Target, a plant autophagy-related protein: MAKSSFKLEHPLERRQAEAARIREKYPDRIPVIVEKAERSDIPDIDKKKYLVPADLTVGQFVYVVRKRIKLSAEKAIFIFVKNSLPPTAAMMSAIYEENKDEDGFLYMTYSGENTFGSV

Starting design, an 82-residue minibinder: SSSEEAAEYGLTEEKREILDVAIEAAEKTYGDEWSKFYIYWNLIKGVKTLEGALEKLEEAAKTNPNAALLLKILKRRLAARQ

Computed backbone of the complex, before any changes:
């Protein structure tokens, strides 16, 4: 669904092998690709590939991503899976099992645009 | 504004502070190496209060230098809030 630059830069077989290697070596961590939404006015993230502790909630992970991109406190960030906002209380492990790509990575997109409430 | 931000993500102020301590420890030790975050997260996770985190880290710091770093950071951050 998403036009991932990570997918464009890396052949499927390499992505599959990498995700499998990560899951075998680190079963308590989730391989996640985090990318900026196209045309969003929000800072780029310098690293796309994350090994996320499986017991973080979505909200905890979003907060960590926010700190990584050094977003000022008044700016909002939203992280999407397959173009939907996952529940903040959901476990990242549950999101992974429900939404992992065929290559074994979970793909997430962040944006400064708010889809909740009226703006 | 930090507590308002954390509430948007379903975080209490105390859970946010616990995350910030782990993030700061990872950044101080490994720079931008996100894969090292779990080292500090595993030492501080599962506590519900900052007081609980202090107790956990004070015990762990007797034998674990990573816990000692977390404890130092937590104490510094708590002192700065007064």

The site spanned a target helix carrying Gln60, Tyr63, Val64 and the basic Arg66, Lys67 and Arg68, together with neighboring strands bearing Arg29 and the stretch from Lys49 to Pro53. In the starting design, the binder's first two helices lay against that target helix. The loop that followed reached the target's Tyr50 and Arg68, and the binder's third helix met the target's Arg29, Pro53 and Asp55.

Every structure and every effect on binding described here was computed, not measured. Each candidate was made by mutating the current lead, the best binder design up to that point, and was compared with it.

## Candidate 1: positions 23, 37 and 38

Ile23→Thr, Phe37→Arg and Tyr38→Arg together were predicted to bind far worse than the starting design. Binder Ile23 had rested on target Val64 and Lys67, binder Phe37 on target Pro53, and binder Tyr38 on target Arg29. The candidate could not be placed reliably on the target. Losing nonpolar surface while adding positive charge near a basic site was a plausible cause, though no single mutation could be blamed.

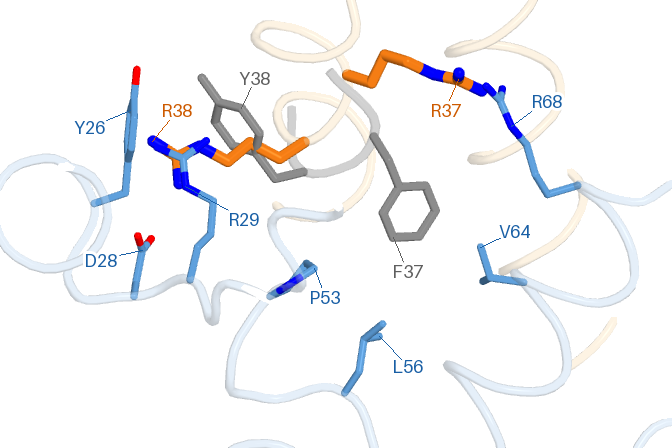
Tyr38→Arg and Phe37→Arg laid onto the earlier pose, with old side chains in gray, new ones in orange and target residues, including Arg29, Pro53 and Val64, in blue. Throughout, dashed lines are the polar contacts of just the one model drawn; the text counts only contacts that most of the models share.

## Candidate 2: position 19

Leu19→Phe left predicted binding about the same and was not kept. In the binder's second helix, leucine had touched the target's Gln60 and Tyr63, and phenylalanine extended that contact to Leu56 and Val64. Binder Tyr38 also gained a hydrogen bond to target Asp28. There seemed to be room for a ring here, but the added contacts brought no clear benefit.

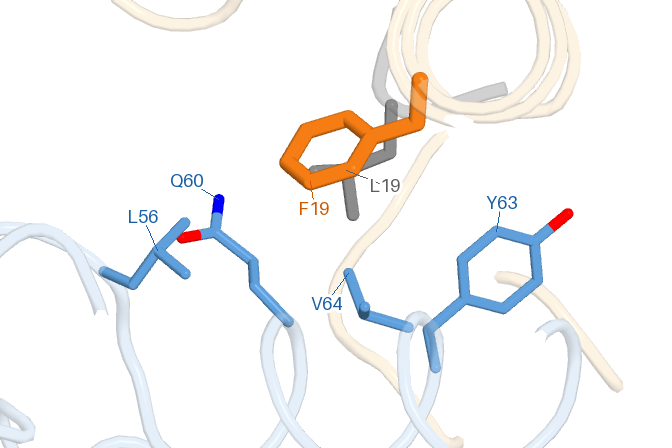
Leu19→Phe beside target Leu56, Gln60, Tyr63 and Val64.

## Candidate 3: position 34

The calculation was indifferent to Trp34→Val, and the current lead stood. The tryptophan, in the binder's loop, had lain against the target's Tyr50, Phe61, Val64 and Arg68, and valine reached all but Phe61. Elsewhere, binder Asp32 lost its salt bridge to target Arg68. In this arrangement a small nonpolar side chain apparently served as well as the large ring.

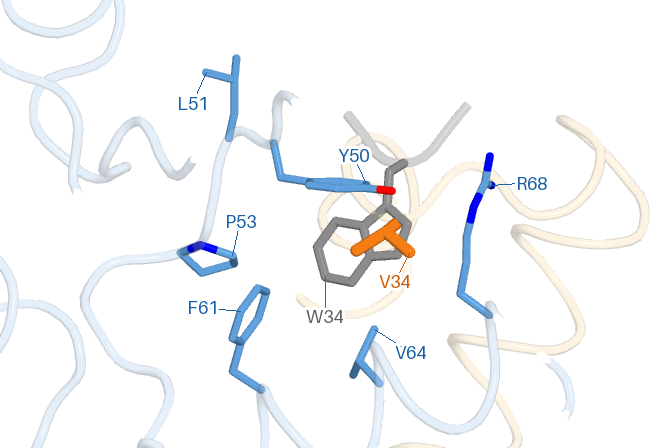
Trp34→Val with target Tyr50, Phe61, Val64 and Arg68.

## Candidate 4: position 32

Asp32→Gln was predicted to bind about as well as the current lead and was set aside. Glutamine preserved this loop position's packing and backbone hydrogen bond with target Arg68. It gave up the salt bridge to that arginine, but also removed a negative charge from beside target Asp46. The lost attraction and the relieved repulsion may have cancelled.

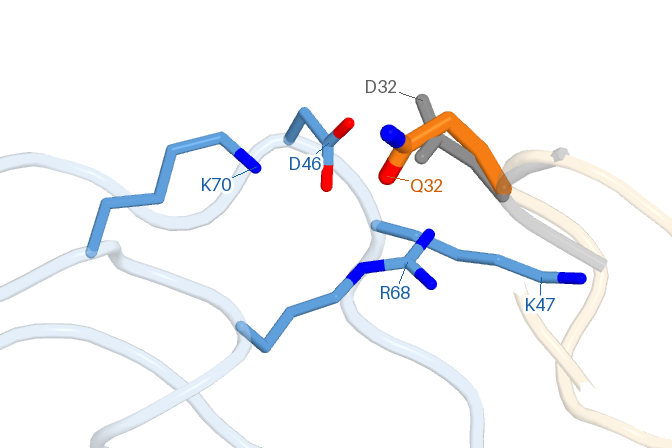
Asp32→Gln near target Asp46, Lys47, Arg68 and Lys70.

## Candidate 5: position 34

Trp34→Gly made no appreciable difference to predicted binding, so tryptophan stayed. Glycine lost the ring's contacts and only grazed target Lys49. Binder Asp32 lost its packing and backbone hydrogen bond with target Arg68, while binder Phe37 settled against target Val64, perhaps in compensation. Like the valine result, this suggested that the tryptophan contributed little where it then sat.

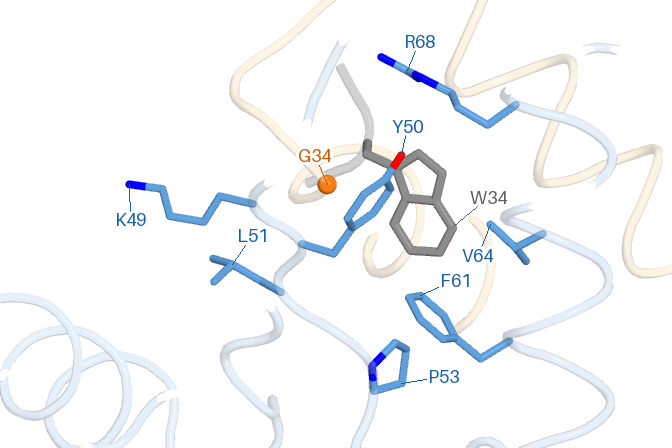
Trp34→Gly among target Lys49, Tyr50, Phe61, Val64 and Arg68.

## Candidate 6: position 20

Asp20→Phe was predicted to impair binding. From the binder's second helix, aspartate had leaned on target Tyr63 and formed a hydrogen bond with it. No dependable model of the new complex emerged. Phenylalanine cannot make that hydrogen bond and is much bulkier, and either difference could have mattered.

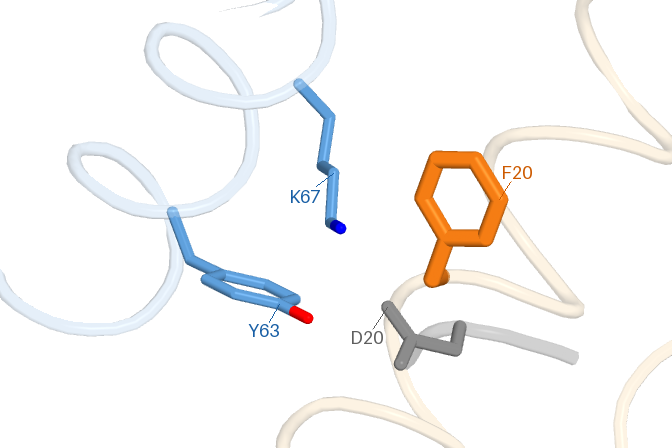
Asp20→Phe next to target Tyr63 and Lys67.

## Candidate 7: position 11

The calculation disfavored Leu11→Asn. Leucine, in the loop joining the binder's first two helices, had nestled against the target's Gln60 and Tyr63. With asparagine the binder's placement became uncertain. A polar amide was probably a poor substitute for a hydrocarbon side chain against the target's tyrosine ring.

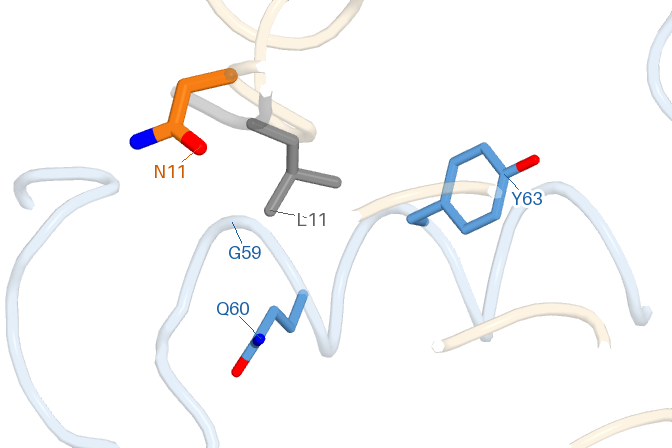
Leu11→Asn with target Gly59, Gln60 and Tyr63.

## Candidate 8: position 42

Asn42→Asp was predicted to improve binding, and this candidate became the current lead. Asparagine, in the binder's third helix, had made no lasting contact with the target, whereas aspartate formed a salt bridge with target Arg29. The two side chains are nearly the same size, so the charge was the likely source of the gain.

The binder's loop shifted as well. Its Asp32 lost packing and a backbone hydrogen bond with target Arg68 and moved away from target Asp46. Its Trp34 now reached the target's Glu18, Ile22 and Pro31, in a pocket beside the strands, which may also have helped.

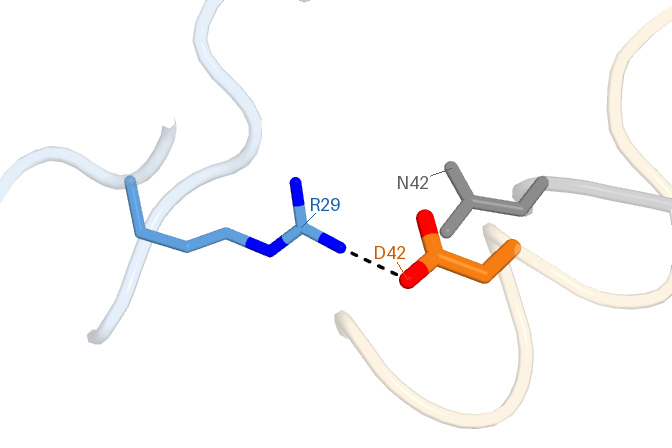
Asn42→Asp opposite target Arg29.

## Candidate 9: positions 16, 19 and 34

The combination of Arg16→Ala, Leu19→Tyr and Trp34→Tyr was predicted to bind better, and all three mutations were carried forward. Binder Ala16 only brushed target Tyr63, on which the arginine had rested, and binder Tyr19 kept the leucine's contacts with target Gln60 and Tyr63. Binder Tyr34 stayed among the target's Ile22, Lys49, Tyr50 and Leu51 and added a hydrogen bond to target Glu18.

Tyrosine suits a nonpolar pocket with an acidic edge, since it offers both a ring and a hydroxyl. That was an appealing explanation, but none of these mutations was tried alone.

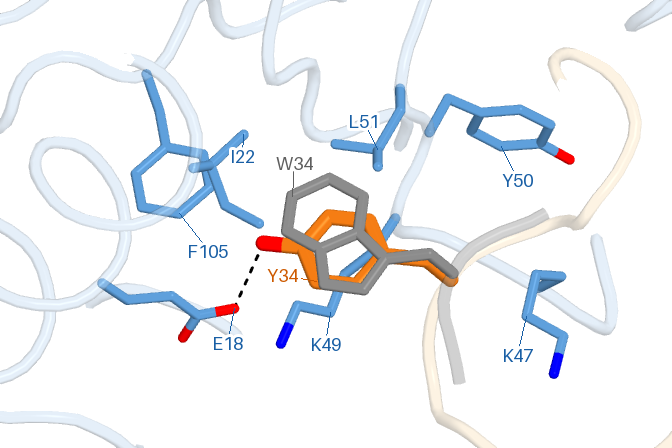
Trp34→Tyr among target Glu18, Ile22, Lys49, Tyr50 and Leu51.

## Candidate 10: positions 9, 34 and 35

Tyr9→Asp, Tyr34→Trp and Ser35→Tyr, made together, were strongly disfavored by the calculation. Binder Tyr9 had covered the target's Gly59, Val62, Tyr63 and Arg66, whereas aspartate held no stable contact. Tryptophan at binder position 34 remained in the pocket without the hydrogen bond to target Glu18. Binder Ser35 had paired backbone to backbone with target Lys49, and tyrosine lost that bond and scarcely reached target Leu51. Each mutation removed something, so the damage could not be apportioned.

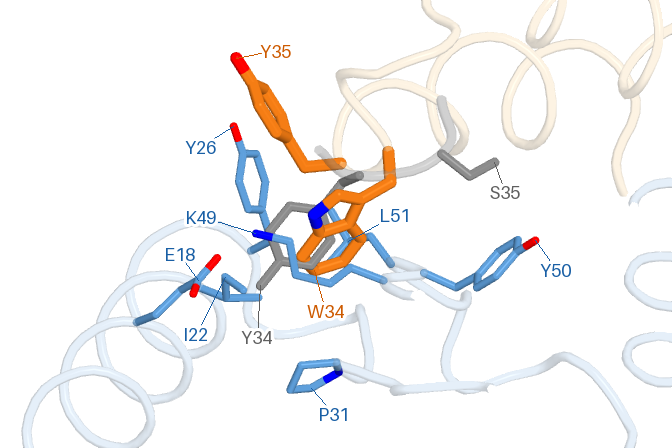
Tyr34→Trp and Ser35→Tyr with target Glu18, Ile22, Lys49, Tyr50 and Leu51.

## Candidate 11: position 30

With Tyr30→Asp the design was predicted to bind far better, and it became the current lead. Tyrosine at this loop position had found no consistent partner on the target. Aspartate lay against target Lys47 and formed a salt bridge with target Arg68. Nearby, binder Glu33 took over from binder Asp32 in making a backbone hydrogen bond to target Lys47. A short acidic side chain plausibly complemented this basic patch and helped seat the loop.

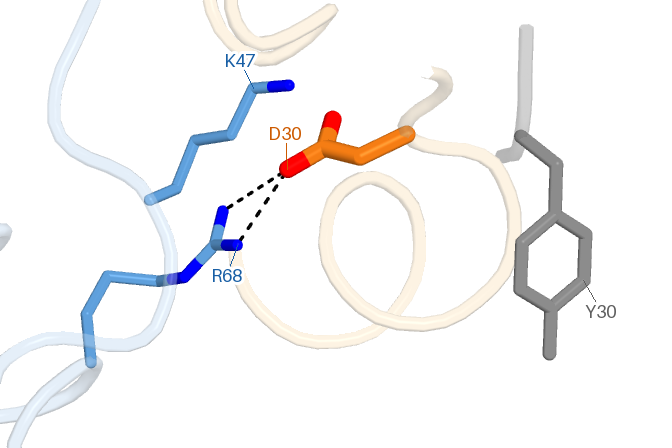
Tyr30→Asp beside target Lys47 and Arg68.

## Candidate 12: position 34

Tyr34→Arg was predicted to impair binding severely. Tyrosine had filled the pocket formed by the target's Ile22, Lys49, Tyr50, Leu51 and Phe105 while hydrogen bonding to its Glu18. The arginine candidate had no trustworthy bound arrangement, perhaps because a charged group is costly to bury there. Valine and glycine had been tolerated at this position, but they were tried before the residue moved into this pocket.

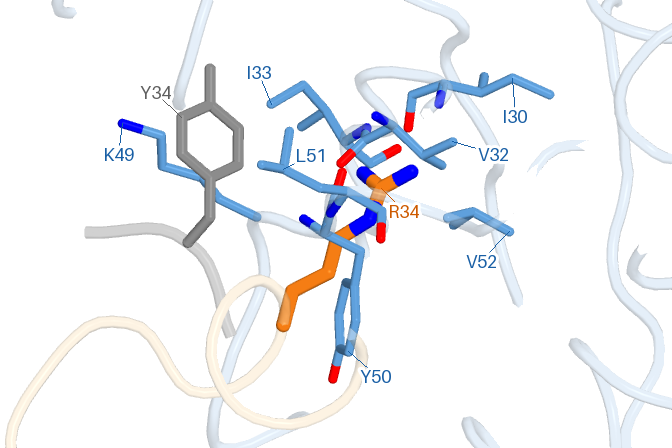
Tyr34→Arg laid onto the earlier pose, with target Ile30, Val32, Lys49, Tyr50 and Leu51.

## Candidate 13: position 37

Phe37→Glu was predicted to bind far worse. Phenylalanine, in the binder's third helix, had covered target Val64. Glutamate still touched that valine and even formed a salt bridge with target Arg68, so the contacts alone did not explain the result. One possibility was that stripping water from a carboxylate beside a nonpolar surface cost more than the ion pair returned.

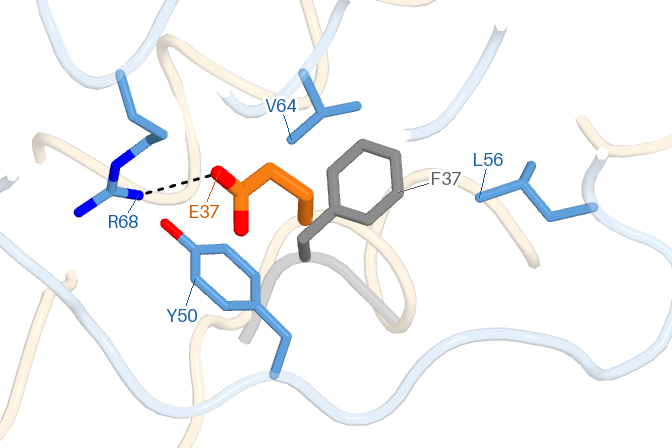
Phe37→Glu with target Tyr50, Leu56, Val64 and Arg68.

## Candidate 14: position 35

Ser35→Phe was disfavored by the calculation. Phenylalanine retained the serine's backbone hydrogen bond to target Lys49 and its contacts with target Lys47 and Tyr50, and it also reached target Val64 and Arg68. However, binder Asp30 lost its hold on target Lys47 and its salt bridge with target Arg68. The ring seemed to have displaced interactions worth more than those it added.

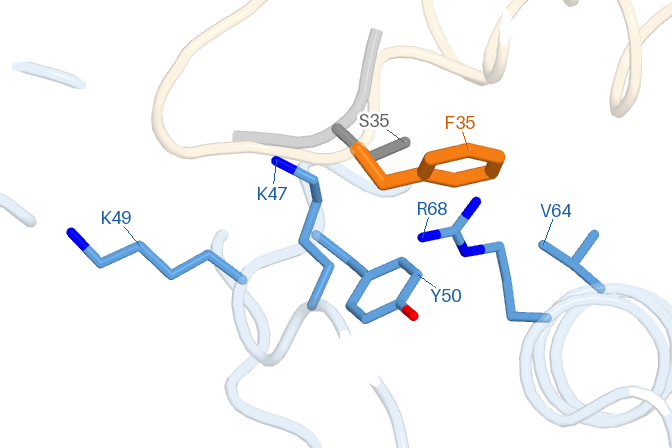
Ser35→Phe among target Lys47, Lys49, Tyr50, Val64 and Arg68.

## Candidate 15: position 35

Predicted binding was essentially unchanged by Ser35→Asn, and serine was retained. Asparagine kept the backbone pairing with target Lys49 and the contact with target Tyr50. Binder Asp30 no longer leaned on target Lys47, but its salt bridge survived. The contrast with phenylalanine suggested that this position did best with a side chain small enough to leave that bridge alone.

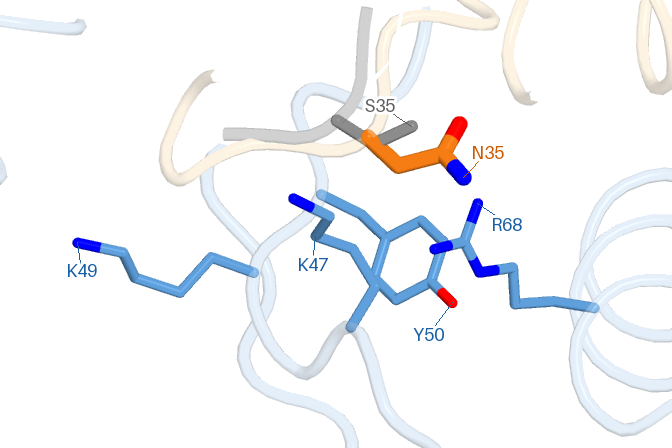
Ser35→Asn near target Lys47, Lys49, Tyr50 and Arg68.

## Candidate 16: position 27

The calculation strongly disfavored Glu27→Gln. Glutamate, in the binder's second helix, had lain against target Arg68 and formed a salt bridge with target Lys70, despite being close to target Asp46. With glutamine, no reliable placement was found. Because the mutation removes the charge while nearly preserving the shape, attraction to the basic residues probably outweighed repulsion from the aspartate.

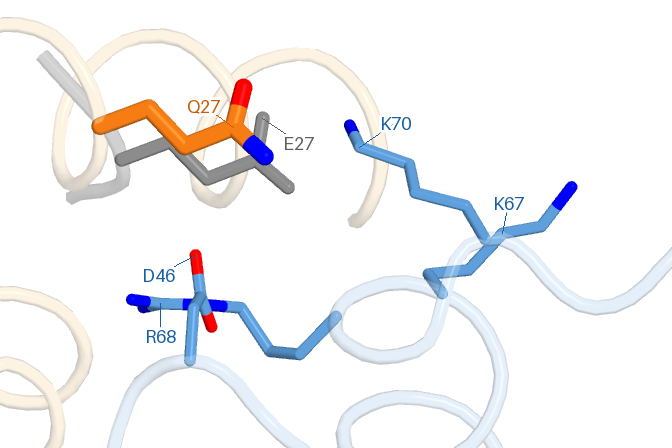
Glu27→Gln laid onto the earlier pose, with target Asp46, Lys67, Arg68 and Lys70.

## Candidate 17: position 5

Glu5→Tyr was favored by the calculation and joined the current lead. Glutamate, in the binder's first helix, had formed salt bridges with target Arg66 and Lys67. Tyrosine gave those up, kept the packing against target Arg66 and Ala73, and added target Tyr63. Meanwhile binder Asp20 picked up a salt bridge with target Lys67. Ion pairs exposed to water are often worth little, so the trade for aromatic packing may have paid, particularly as the lysine found another partner.

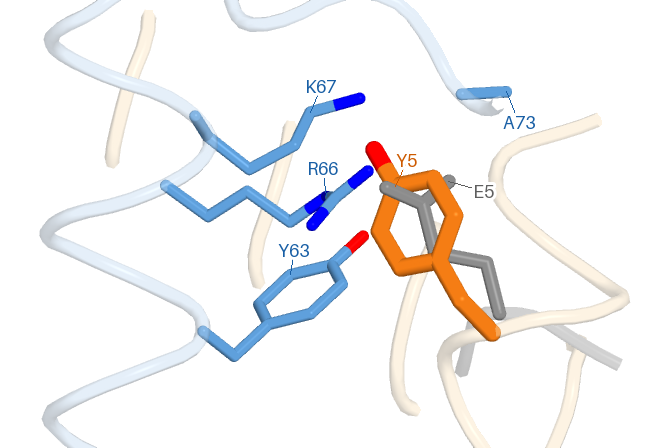
Glu5→Tyr with target Tyr63, Arg66, Lys67 and Ala73.

## Candidate 18: positions 9, 27 and 42

A candidate carrying Tyr9→Phe, Glu27→Arg and Asp42→Ser was predicted to bind far worse. Binder Tyr9 had lain along the target helix, and binder Glu27 and Asp42 had paired with target Lys70 and Arg29, respectively. The new complex was too uncertain for its contacts to be read. Earlier single mutations made the charge reversal at position 27 and the charge loss at position 42 likely culprits, while the effect of removing the tyrosine hydroxyl remained unknown.

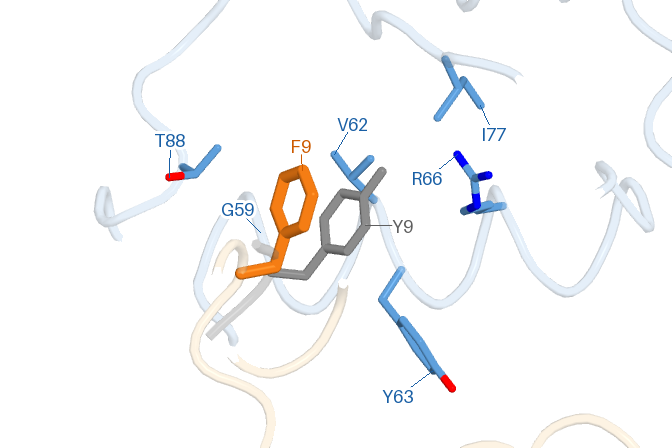
Tyr9→Phe laid onto the earlier pose, with target Gly59, Val62, Tyr63 and Arg66.

## Candidate 19: position 20

Asp20→Glu was predicted to impair binding and was not kept. Glutamate preserved the hydrogen bond to target Tyr63 and the salt bridge with target Lys67, and pressed against both residues. Binder Tyr19 and Ile23, however, lost contact with target Tyr63. The longer side chain may have disturbed its neighbors' packing, a reading consistent with the poor result for the still larger phenylalanine.

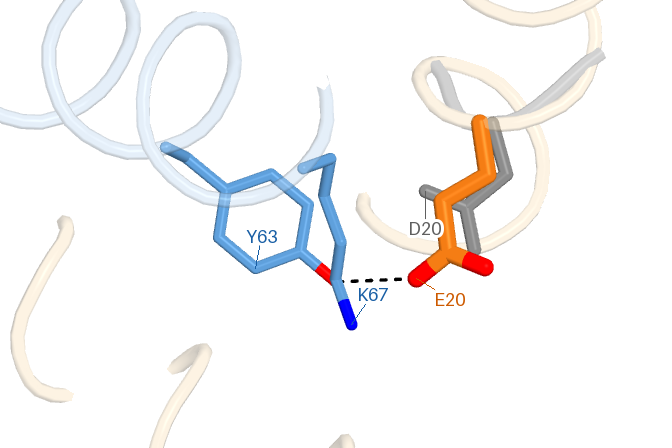
Asp20→Glu next to target Tyr63 and Lys67.

## The final design

The best design overall was candidate 17: SSSEYAAEYGLTEEKAEIYDVAIEAAEKTDGDEYSKFYIYWDLIKGVKTLEGALEKLEEAAKTNPNAALLLKILKRRLAARQ

It carried Glu5→Tyr, Arg16→Ala, Leu19→Tyr, Tyr30→Asp, Trp34→Tyr and Asn42→Asp. It was predicted to bind far better than the starting design, and its interface was modelled with confidence.

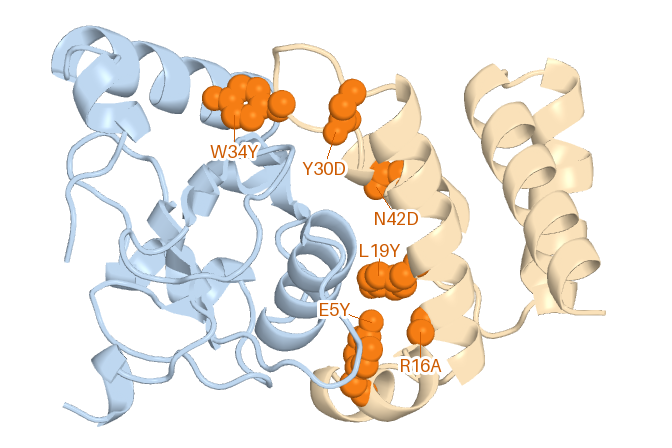
The final complex, with the target in pale blue, the binder in pale orange and the side chains that differ from the start as orange spheres.

## What the target wanted from a binder

The predictions favored aromatic and nonpolar cover for the target helix around Tyr63 and Val64, supplied by the binder's Tyr5, Tyr9, Leu11, Tyr19, Ile23 and Phe37. Beside it, binder Tyr38 and Trp41 covered target Pro53. Once binder position 34 occupied the pocket by target Ile22 and Leu51, the best designs had tyrosine there, hydrogen bonded to target Glu18.

Around this core, the predictions favored acidic side chains facing the target's basic ones: binder Glu27 with target Lys70, binder Asp30 with target Arg68, and binder Asp42 with target Arg29. Binder position 20 did best with the short aspartate, and position 35 with a small polar residue whose backbone paired with target Lys49.

The changes to avoid, as computed, were polar or charged replacements at binder positions 11 and 37, arginine at position 34, added bulk at position 20, a ring at position 35, and loss of the negative charge at position 27. Extra contacts did not by themselves improve predicted binding, and they seemed to help only when the side chain suited its surroundings and left its neighbors' key interactions intact.